User: An arginine stands at the edge of a nonpolar patch on my target, a prefoldin subunit from Theileria. How does my 70-residue minibinder meet this site?

Target: MEDLINEINSLREKHREQTIVHSQLLTQQNESTAALNEIKLVEDDTKIFKATGPILTSQTKEDAVSTISKRLEYINTEIETVDKSITTLQSKIEEKCKKLEALKAKNTPTVPAST

Starting binder: SLEELKRRKEYVEKVREHLVEEYNELEANPGPNSPEARQILEEDREIIIAFKVAIRQLEKKIRELEEEEQ

The predicted pose of the binder on its target:
Amino acid sequence: MEDLINEINSLREKHREQTIVHSQLLTQQNESTAALNEIKLVEDDTKIFKATGPILTSQTKEDAVSTISKRLEYINTEIETVDKSITTLQSKIEEKCKKLEALKAKNTPTVPAST
Amino acid sequence: SLEELKRRKEYVEKVREHLVEEYNELEANPGPNSPEARQILEEDREIIIAFKVAIRQLEKKIRELEEEEQ
Repeated sequence: MEDLINEINSLREKHREQTIVHSQLLTQQNESTAALNEIKLVEDDTKIFKATGPILTSQTKEDAVSTISKRLEYINTEIETVDKSITTLQSKIEEKCKKLEALKAKNTPTVPAST
Repeated sequence: SLEELKRRKEYVEKVREHLVEEYNELEANPGPNSPEARQILEEDREIIIAFKVAIRQLEKKIRELEEEEQ
């Protein structure tokens, strides 16, 4: 019974951590979407690009849009992964909570170490 | 509107600041000599530069609108 309570508490902590990560990712998604929209409004010209070292000579608006879009796509994939993790943790917690309640019902009122 | 332009500028500034923090962390991390890490650094630098341009355009529009109100 003690081991089951410890498992539930560990899963609840992991669930809480994933919920925080999810909130952070949603904030990043909103900010990155707003930033992408601003980049799309920049006029097409050579002002956007910068030469880095002797080889790279241009960065266009289209290059910046593509790069931000890839970052947004990555954020969306991470949100999906975290959503699945949260759902799995919720199911595991529910399963173990039902098991704990069943053990408590068998041991009530005679087992002092129940719960 | 002036308030909308200021809000849009604030959003772009926040994203740029997050990218600068990511860039600095990646550059300082003892492990980023891989080609993948170097590509992320280049992409972050490119986006940071593009955001500077967007911020300058928003600042210009804000300045023009403030002058019209005077």

Expert: The structures and binding effects here are all computed, so they are plausible estimates rather than measurements. That arginine, Arg71, forms salt bridges with binder Glu22 and Asp44, while binder Arg8, on the first helix, pairs with target Glu38. From the binder's second helix, Ile47 and Phe51 together cover target Ala35, Ile39, Thr67 and Ile68.

User: What does R8E+F51L do?

Expert: Predicted binding is weaker. Binder Arg8 gives way to a charge that should repel target Glu38, and leucine offers the nonpolar patch less bulk. The variant has no reliable placement, and this step cannot separate the substitutions.

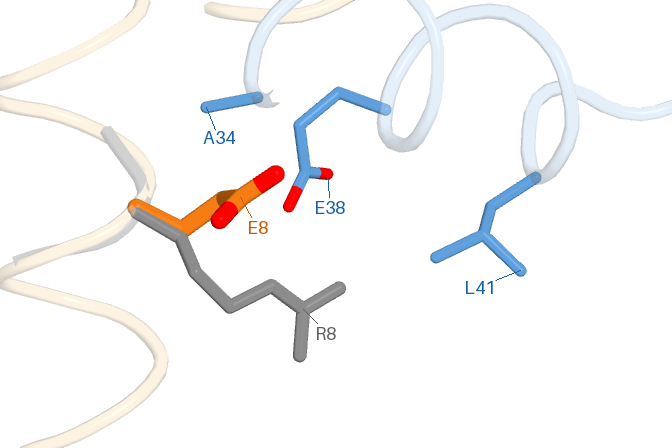
R8E is overlaid on the parent's pose near target Ala34, Glu38 and Leu41, with the old side chain gray, the new one orange and target residues blue. These views use one predicted model apiece and draw its polar contacts as dashes; the discussion ignores those that don't recur across predictions.

User: And R8L+E22Q?

Expert: The calculation disfavors it. The new contacts are uncertain, but neutral side chains cannot keep the salt bridges to target Glu38 and Arg71, and either loss might matter.

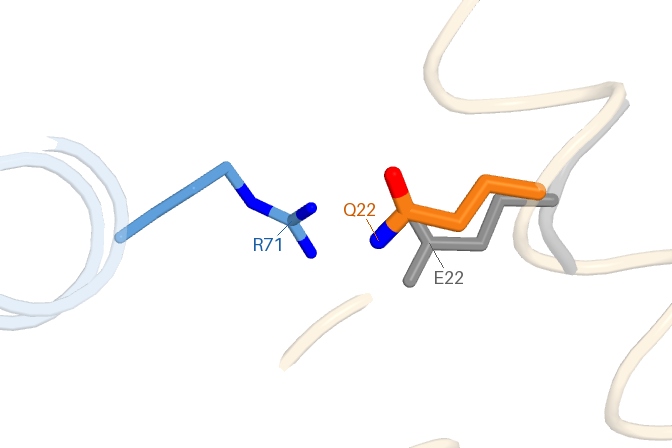
E22Q is overlaid on the parent's pose beside target Arg71.

User: What about E13Q+E64K?

Expert: It is predicted to be harmless, with no gain, so the parent sequence stays. Neither binder position makes lasting contact with the target, before or after.

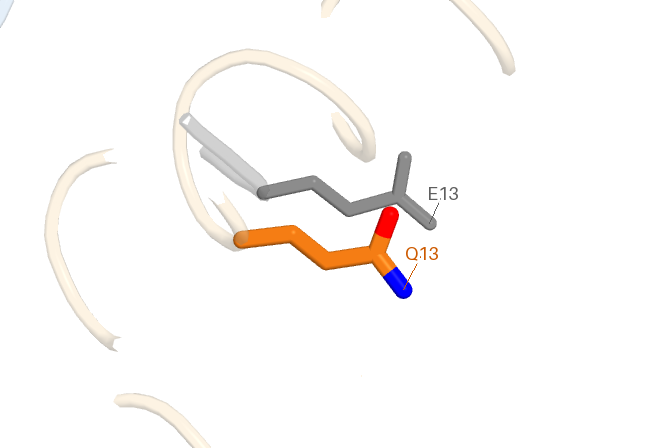
E13Q is shown with no target residue close enough to draw.

User: How does K14F+I47Y fare?

Expert: Predicted binding weakens. Binder Lys14 only grazes target Glu31, whereas Ile47 rests against target Thr67 and Ile68. Tyrosine may be too bulky there, though the variant's position is unresolved.

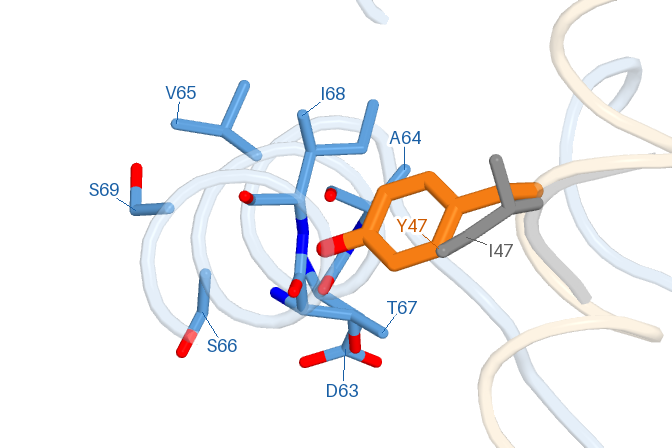
I47Y is overlaid on the parent's pose near target Ala64, Thr67 and Ile68.

User: And E43Q+F51Y?

Expert: This pair is predicted to be harmful. Binder Glu43, against target Thr67, loses its charge, and Phe51 gains a hydroxyl near target Ala35, Ile39 and Ile68. Burying that polar group could be costly, but no dependable structure confirms it.

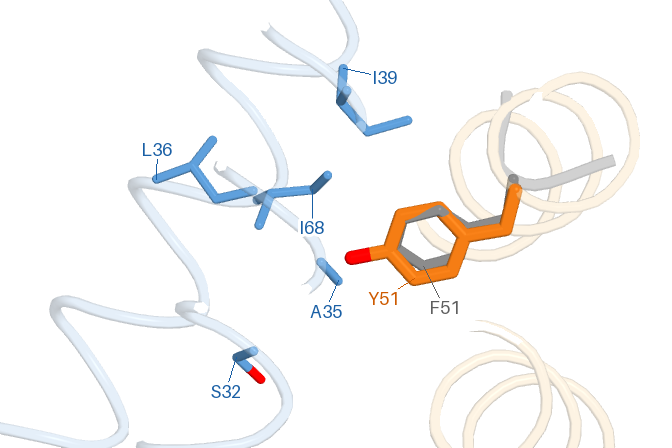
F51Y is overlaid on the parent's pose near target Ala35, Ile39 and Ile68.

User: What does A50P do?

Expert: It is disfavored by the calculation. Binder Ala50 lightly touches target Ile39, Ile48 and Ala64, while proline's contacts are unclear. Lacking a backbone hydrogen bond donor, proline probably distorts the second helix.

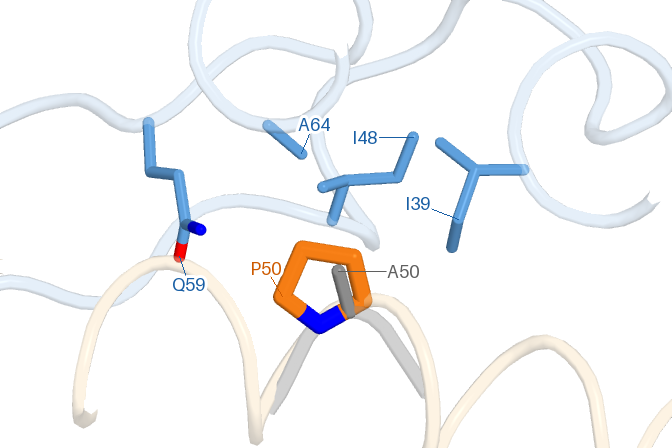
A50P is overlaid on the parent's pose near target Ile39, Ile48 and Ala64.

User: How about H18S+D44V?

Expert: Binding is predicted to be weaker. Binder His18 only brushes target Glu31, so losing the salt bridge from Asp44 to target Arg71 seems the likelier cause, although the new arrangement is uncertain.

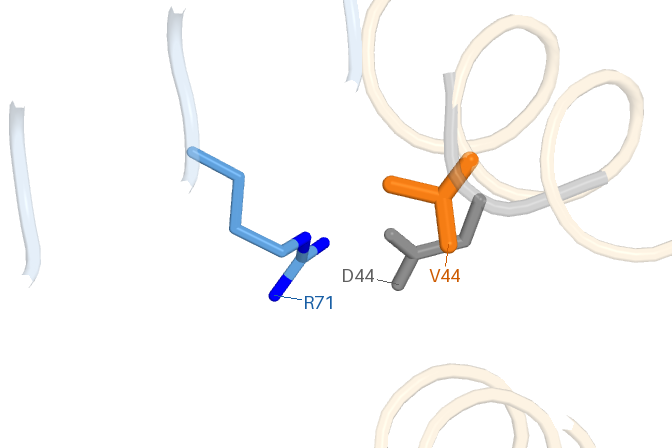
D44V is overlaid on the parent's pose beside target Arg71.

User: And E43M+A54L?

Expert: The calculation disfavors this step. Binder Glu43 lies against target Thr67, and Ala54 just reaches target Ile39 and Val42. Leucine might crowd that spot, but with paired changes and no settled pose, the cause stays open.

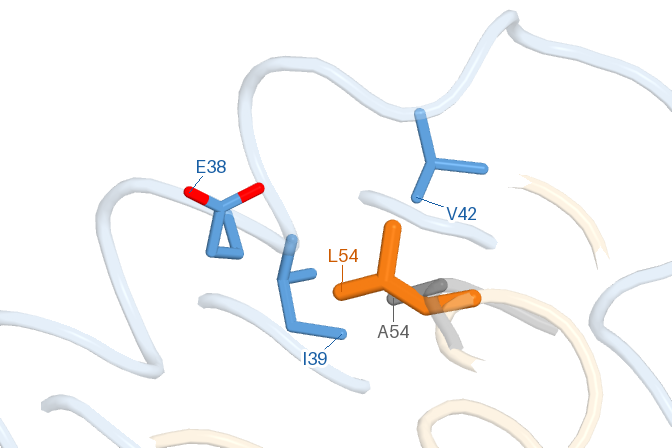
A54L is overlaid on the parent's pose near target Glu38, Ile39 and Val42.

User: What about E22Q alone?

Expert: Predicted binding is about the same, and the parent sequence stays. Glutamine cannot keep the salt bridge to target Arg71, and its placement is uncertain. That bridge appears dispensable, which points to R8L as the problem in R8L+E22Q.

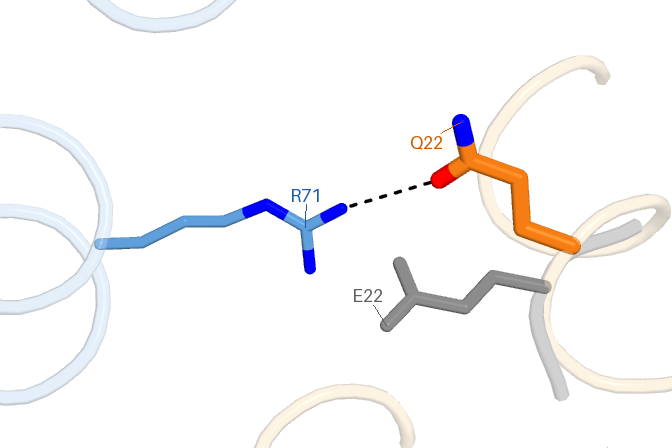
E22Q is shown beside target Arg71.

User: What does R45Q do?

Expert: Predicted binding is stronger, and R45Q enters the parent sequence. On the binder's second helix, Arg45 has no steady partner, whereas glutamine brushes target Lys50 and Ala51. Binder Tyr11 also gains contact with target Glu31. Removing a positive charge near Lys50 may ease repulsion.

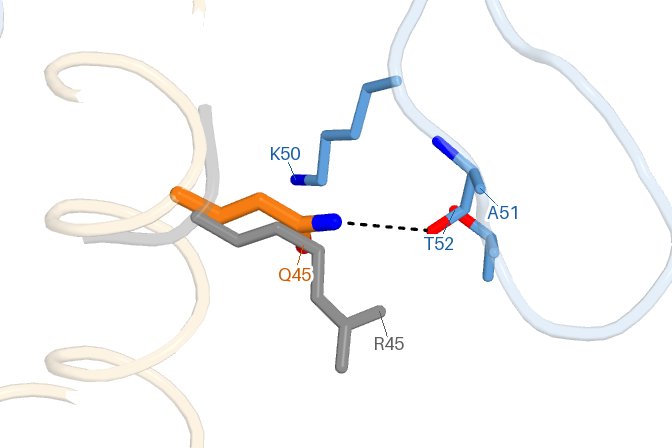
R45Q is shown with target Lys50, Ala51 and Thr52.

User: And V15P+I47R?

Expert: Predicted binding is far weaker. In the parent, binder Val15 meets target Glu31, and Ile47 meets target Thr67 and Ile68. The variant cannot be placed reliably, but proline may disrupt the first helix while arginine brings charge into a largely nonpolar contact.

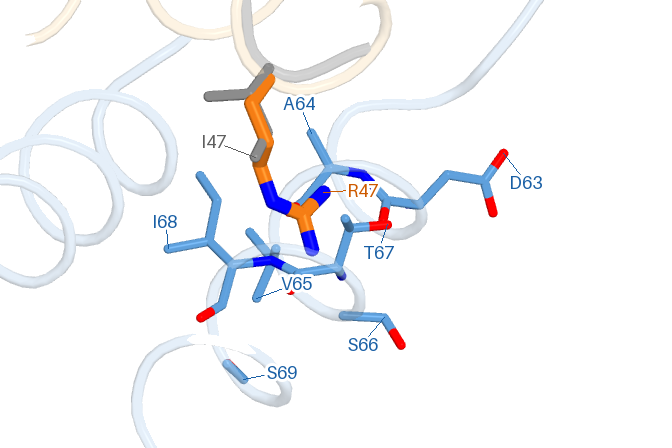
I47R is overlaid on the parent's pose near target Ala64, Thr67 and Ile68.

User: How does A54F fare?

Expert: It is predicted to be very harmful. Binder Ala54 now sits against target Glu38. Phenylalanine's contacts are unresolved, but its ring probably needs more room than the helices leave.

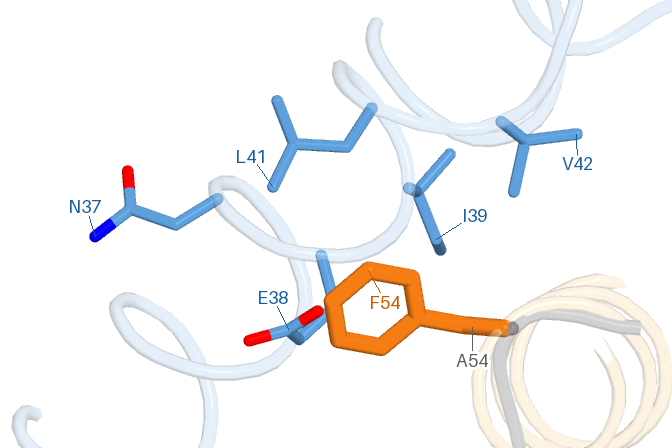
A54F is overlaid on the parent's pose near target Glu38, Ile39 and Val42.

User: What about E36F+E46L+I49A?

Expert: The calculation favors it, and all three are carried forward. Binder Glu46 touches target Gln59 and hydrogen bonds to Thr67, while leucine trades that bond for packing against target Lys50, Gln59, Ala64 and Thr67. Binder position 49 still touches target Lys50, and position 36 has no steady contact either way. Leucine's broader fit is a plausible explanation, but it is not isolated.

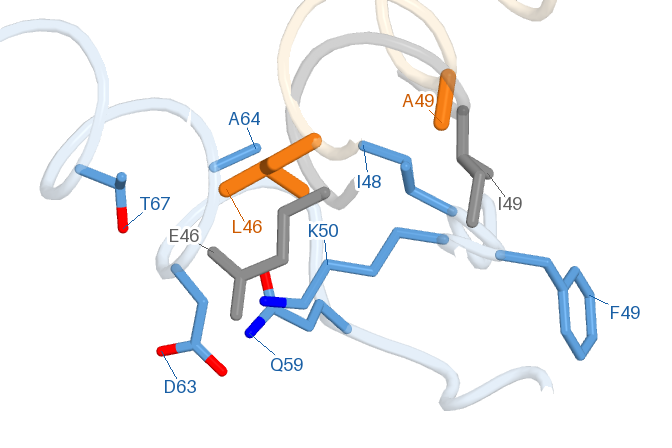
E46L and I49A are shown with target Lys50, Gln59, Ala64 and Thr67.

User: And A54F on this parent sequence?

Expert: It is again strongly disfavored by the calculation. Binder Ala54 only skims target Glu38 and Val42, yet phenylalanine yields no trustworthy pose. Light contact apparently does not imply spare room.

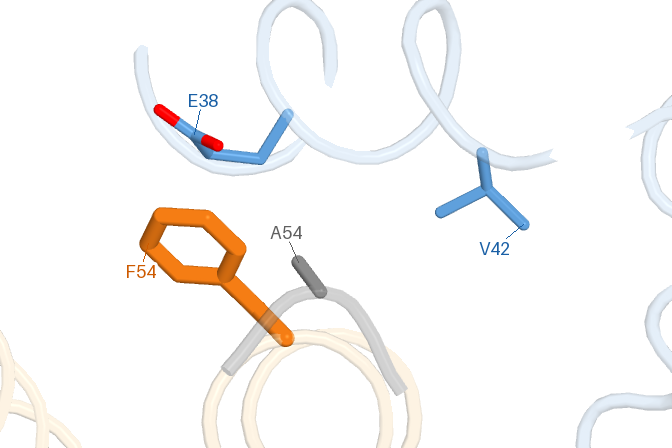
A54F is shown with target Glu38 and Val42.

User: What does H18S+E22H do?

Expert: It is predicted to be helpful, and both are kept. Binder Ser18 preserves histidine's hydrogen bond to target Glu31. Binder Glu22 sits near that same negative charge in this parent, whereas His22 hydrogen bonds to it and touches target Thr27, plausibly replacing repulsion with attraction. Elsewhere, binder Ile40 gains a backbone hydrogen bond with target Arg71 and Ala54 settles against target Glu38, while Tyr11 leaves target Ala34.

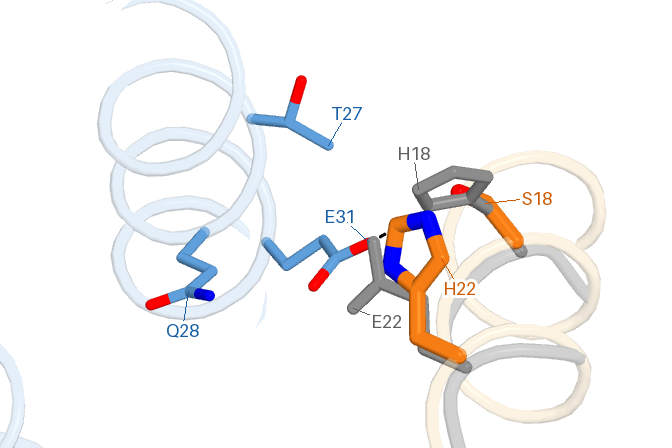
H18S and E22H are shown with target Thr27, Gln28 and Glu31.

User: How about F51L alone?

Expert: Predicted binding strengthens, so it joins the parent sequence. Binder Phe51 here contacts target Ala34 and Ala35, while leucine reaches Ala35 and Ile39, perhaps fitting the nonpolar patch better. Other contacts shift both ways: binder Tyr11 regains target Ala34, for example, and His22 loses its bond to target Glu31. This casts suspicion on R8E in the first step, though the surrounding sequence differs.

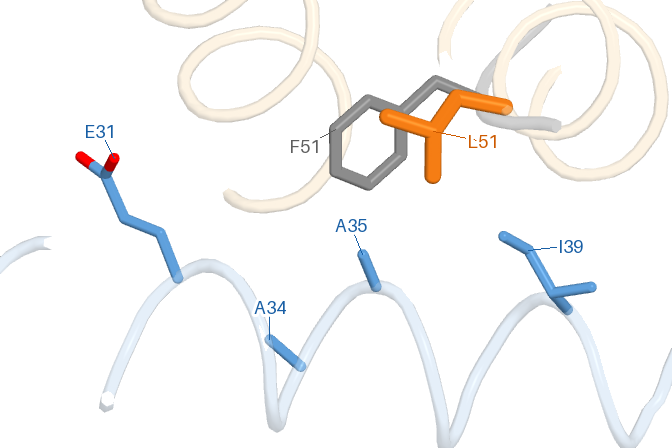
F51L is shown with target Ala34, Ala35 and Ile39.

User: And D44V+A50V?

Expert: The pair is predicted to be harmful and is dropped. Binder Val50 adds target Ala35 to alanine's contacts with Ile39 and Ile48, but binder Val44 hardly reaches target Arg71. The lost salt bridge is the likely cost, consistent with H18S+D44V.

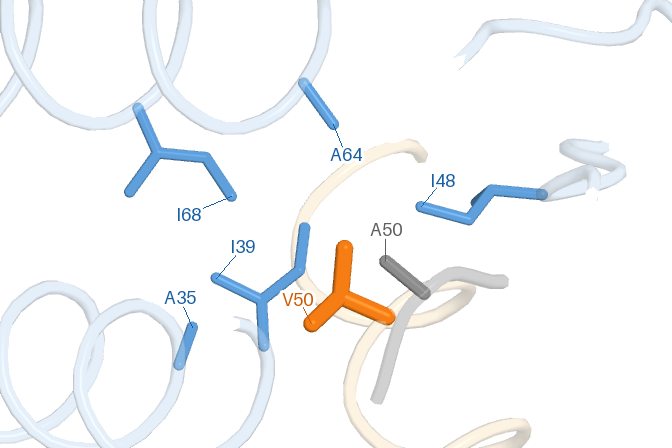
A50V is shown with target Ala35, Ile39 and Ile48.

User: What about L19A+A50V?

Expert: This step is favored by the calculation, and both are kept. Binder Val50 again meets target Ala35, Ile39 and Ile48. Binder Leu19 only grazes target Arg71, whereas Ala19 lies against target Glu31 and makes a backbone hydrogen bond with it. Binder Tyr11 trades target Ala34 for a hydrogen bond to Asn30. The smaller residue at 19 may let the first helix settle closer, though neither substitution is tested alone.

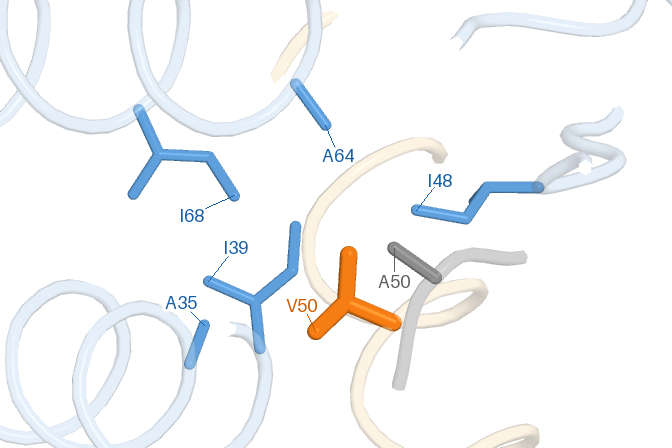
A50V is shown among target Ala35, Ile39, Ile48, Ala64 and Ile68.

User: And Y11F?

Expert: Predicted binding is essentially unchanged, so binder Tyr11 stays. Phenylalanine gives up the hydrogen bond to target Asn30 and leans on Ala34, apparently an even exchange.

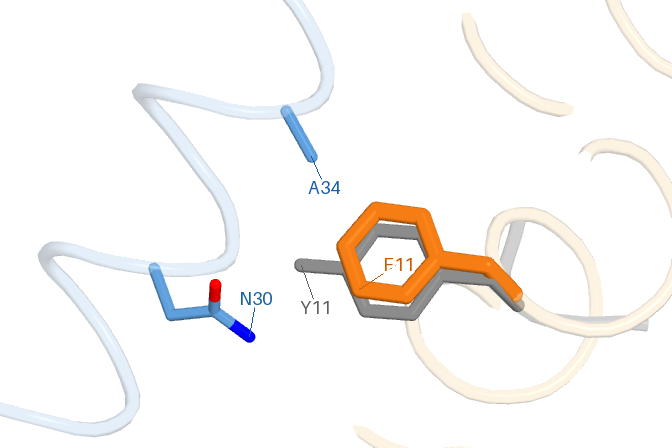
Y11F is shown with target Asn30 and Ala34.

User: Which design is best overall?

Expert: The one carrying H18S+L19A+E22H+E36F+R45Q+E46L+I49A+A50V+F51L. Its predicted binding is far stronger than the starting binder's, and its interface is modelled with confidence.

Its sequence: SLEELKRRKEYVEKVRESAVEHYNELEANPGPNSPFARQILEEDQLIIAVLKVAIRQLEKKIRELEEEEQ

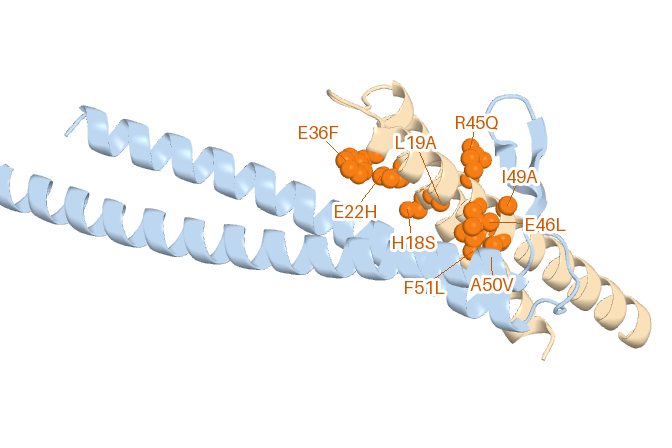
The whole complex is shown with the target pale blue, the binder pale orange and side chains that differ from the start as orange spheres.

User: So what does this target want from a binder?

Expert: The predictions favor an aliphatic core on the binder's second helix, with Leu46, Ile47, Val50 and Leu51 covering target Ala35, Ile39, Ile48, Ala64 and Ile68. Complementary charges flank it: binder Arg8 pairs with target Glu38, and binder Glu43 and Asp44 with target Arg71.

Around target Gln28 and Glu31, the favored design has small residues at binder positions 18 and 19 and histidine at 22. Near target Lys50, neutral glutamine is preferred to arginine at binder position 45.

The calculation disfavors bulk at binder position 54 and proline within the contacting helices. On the less direct evidence of paired substitutions, it also argues against removing the charge of binder Arg8 or Asp44, and against tyrosine or arginine in the nonpolar core.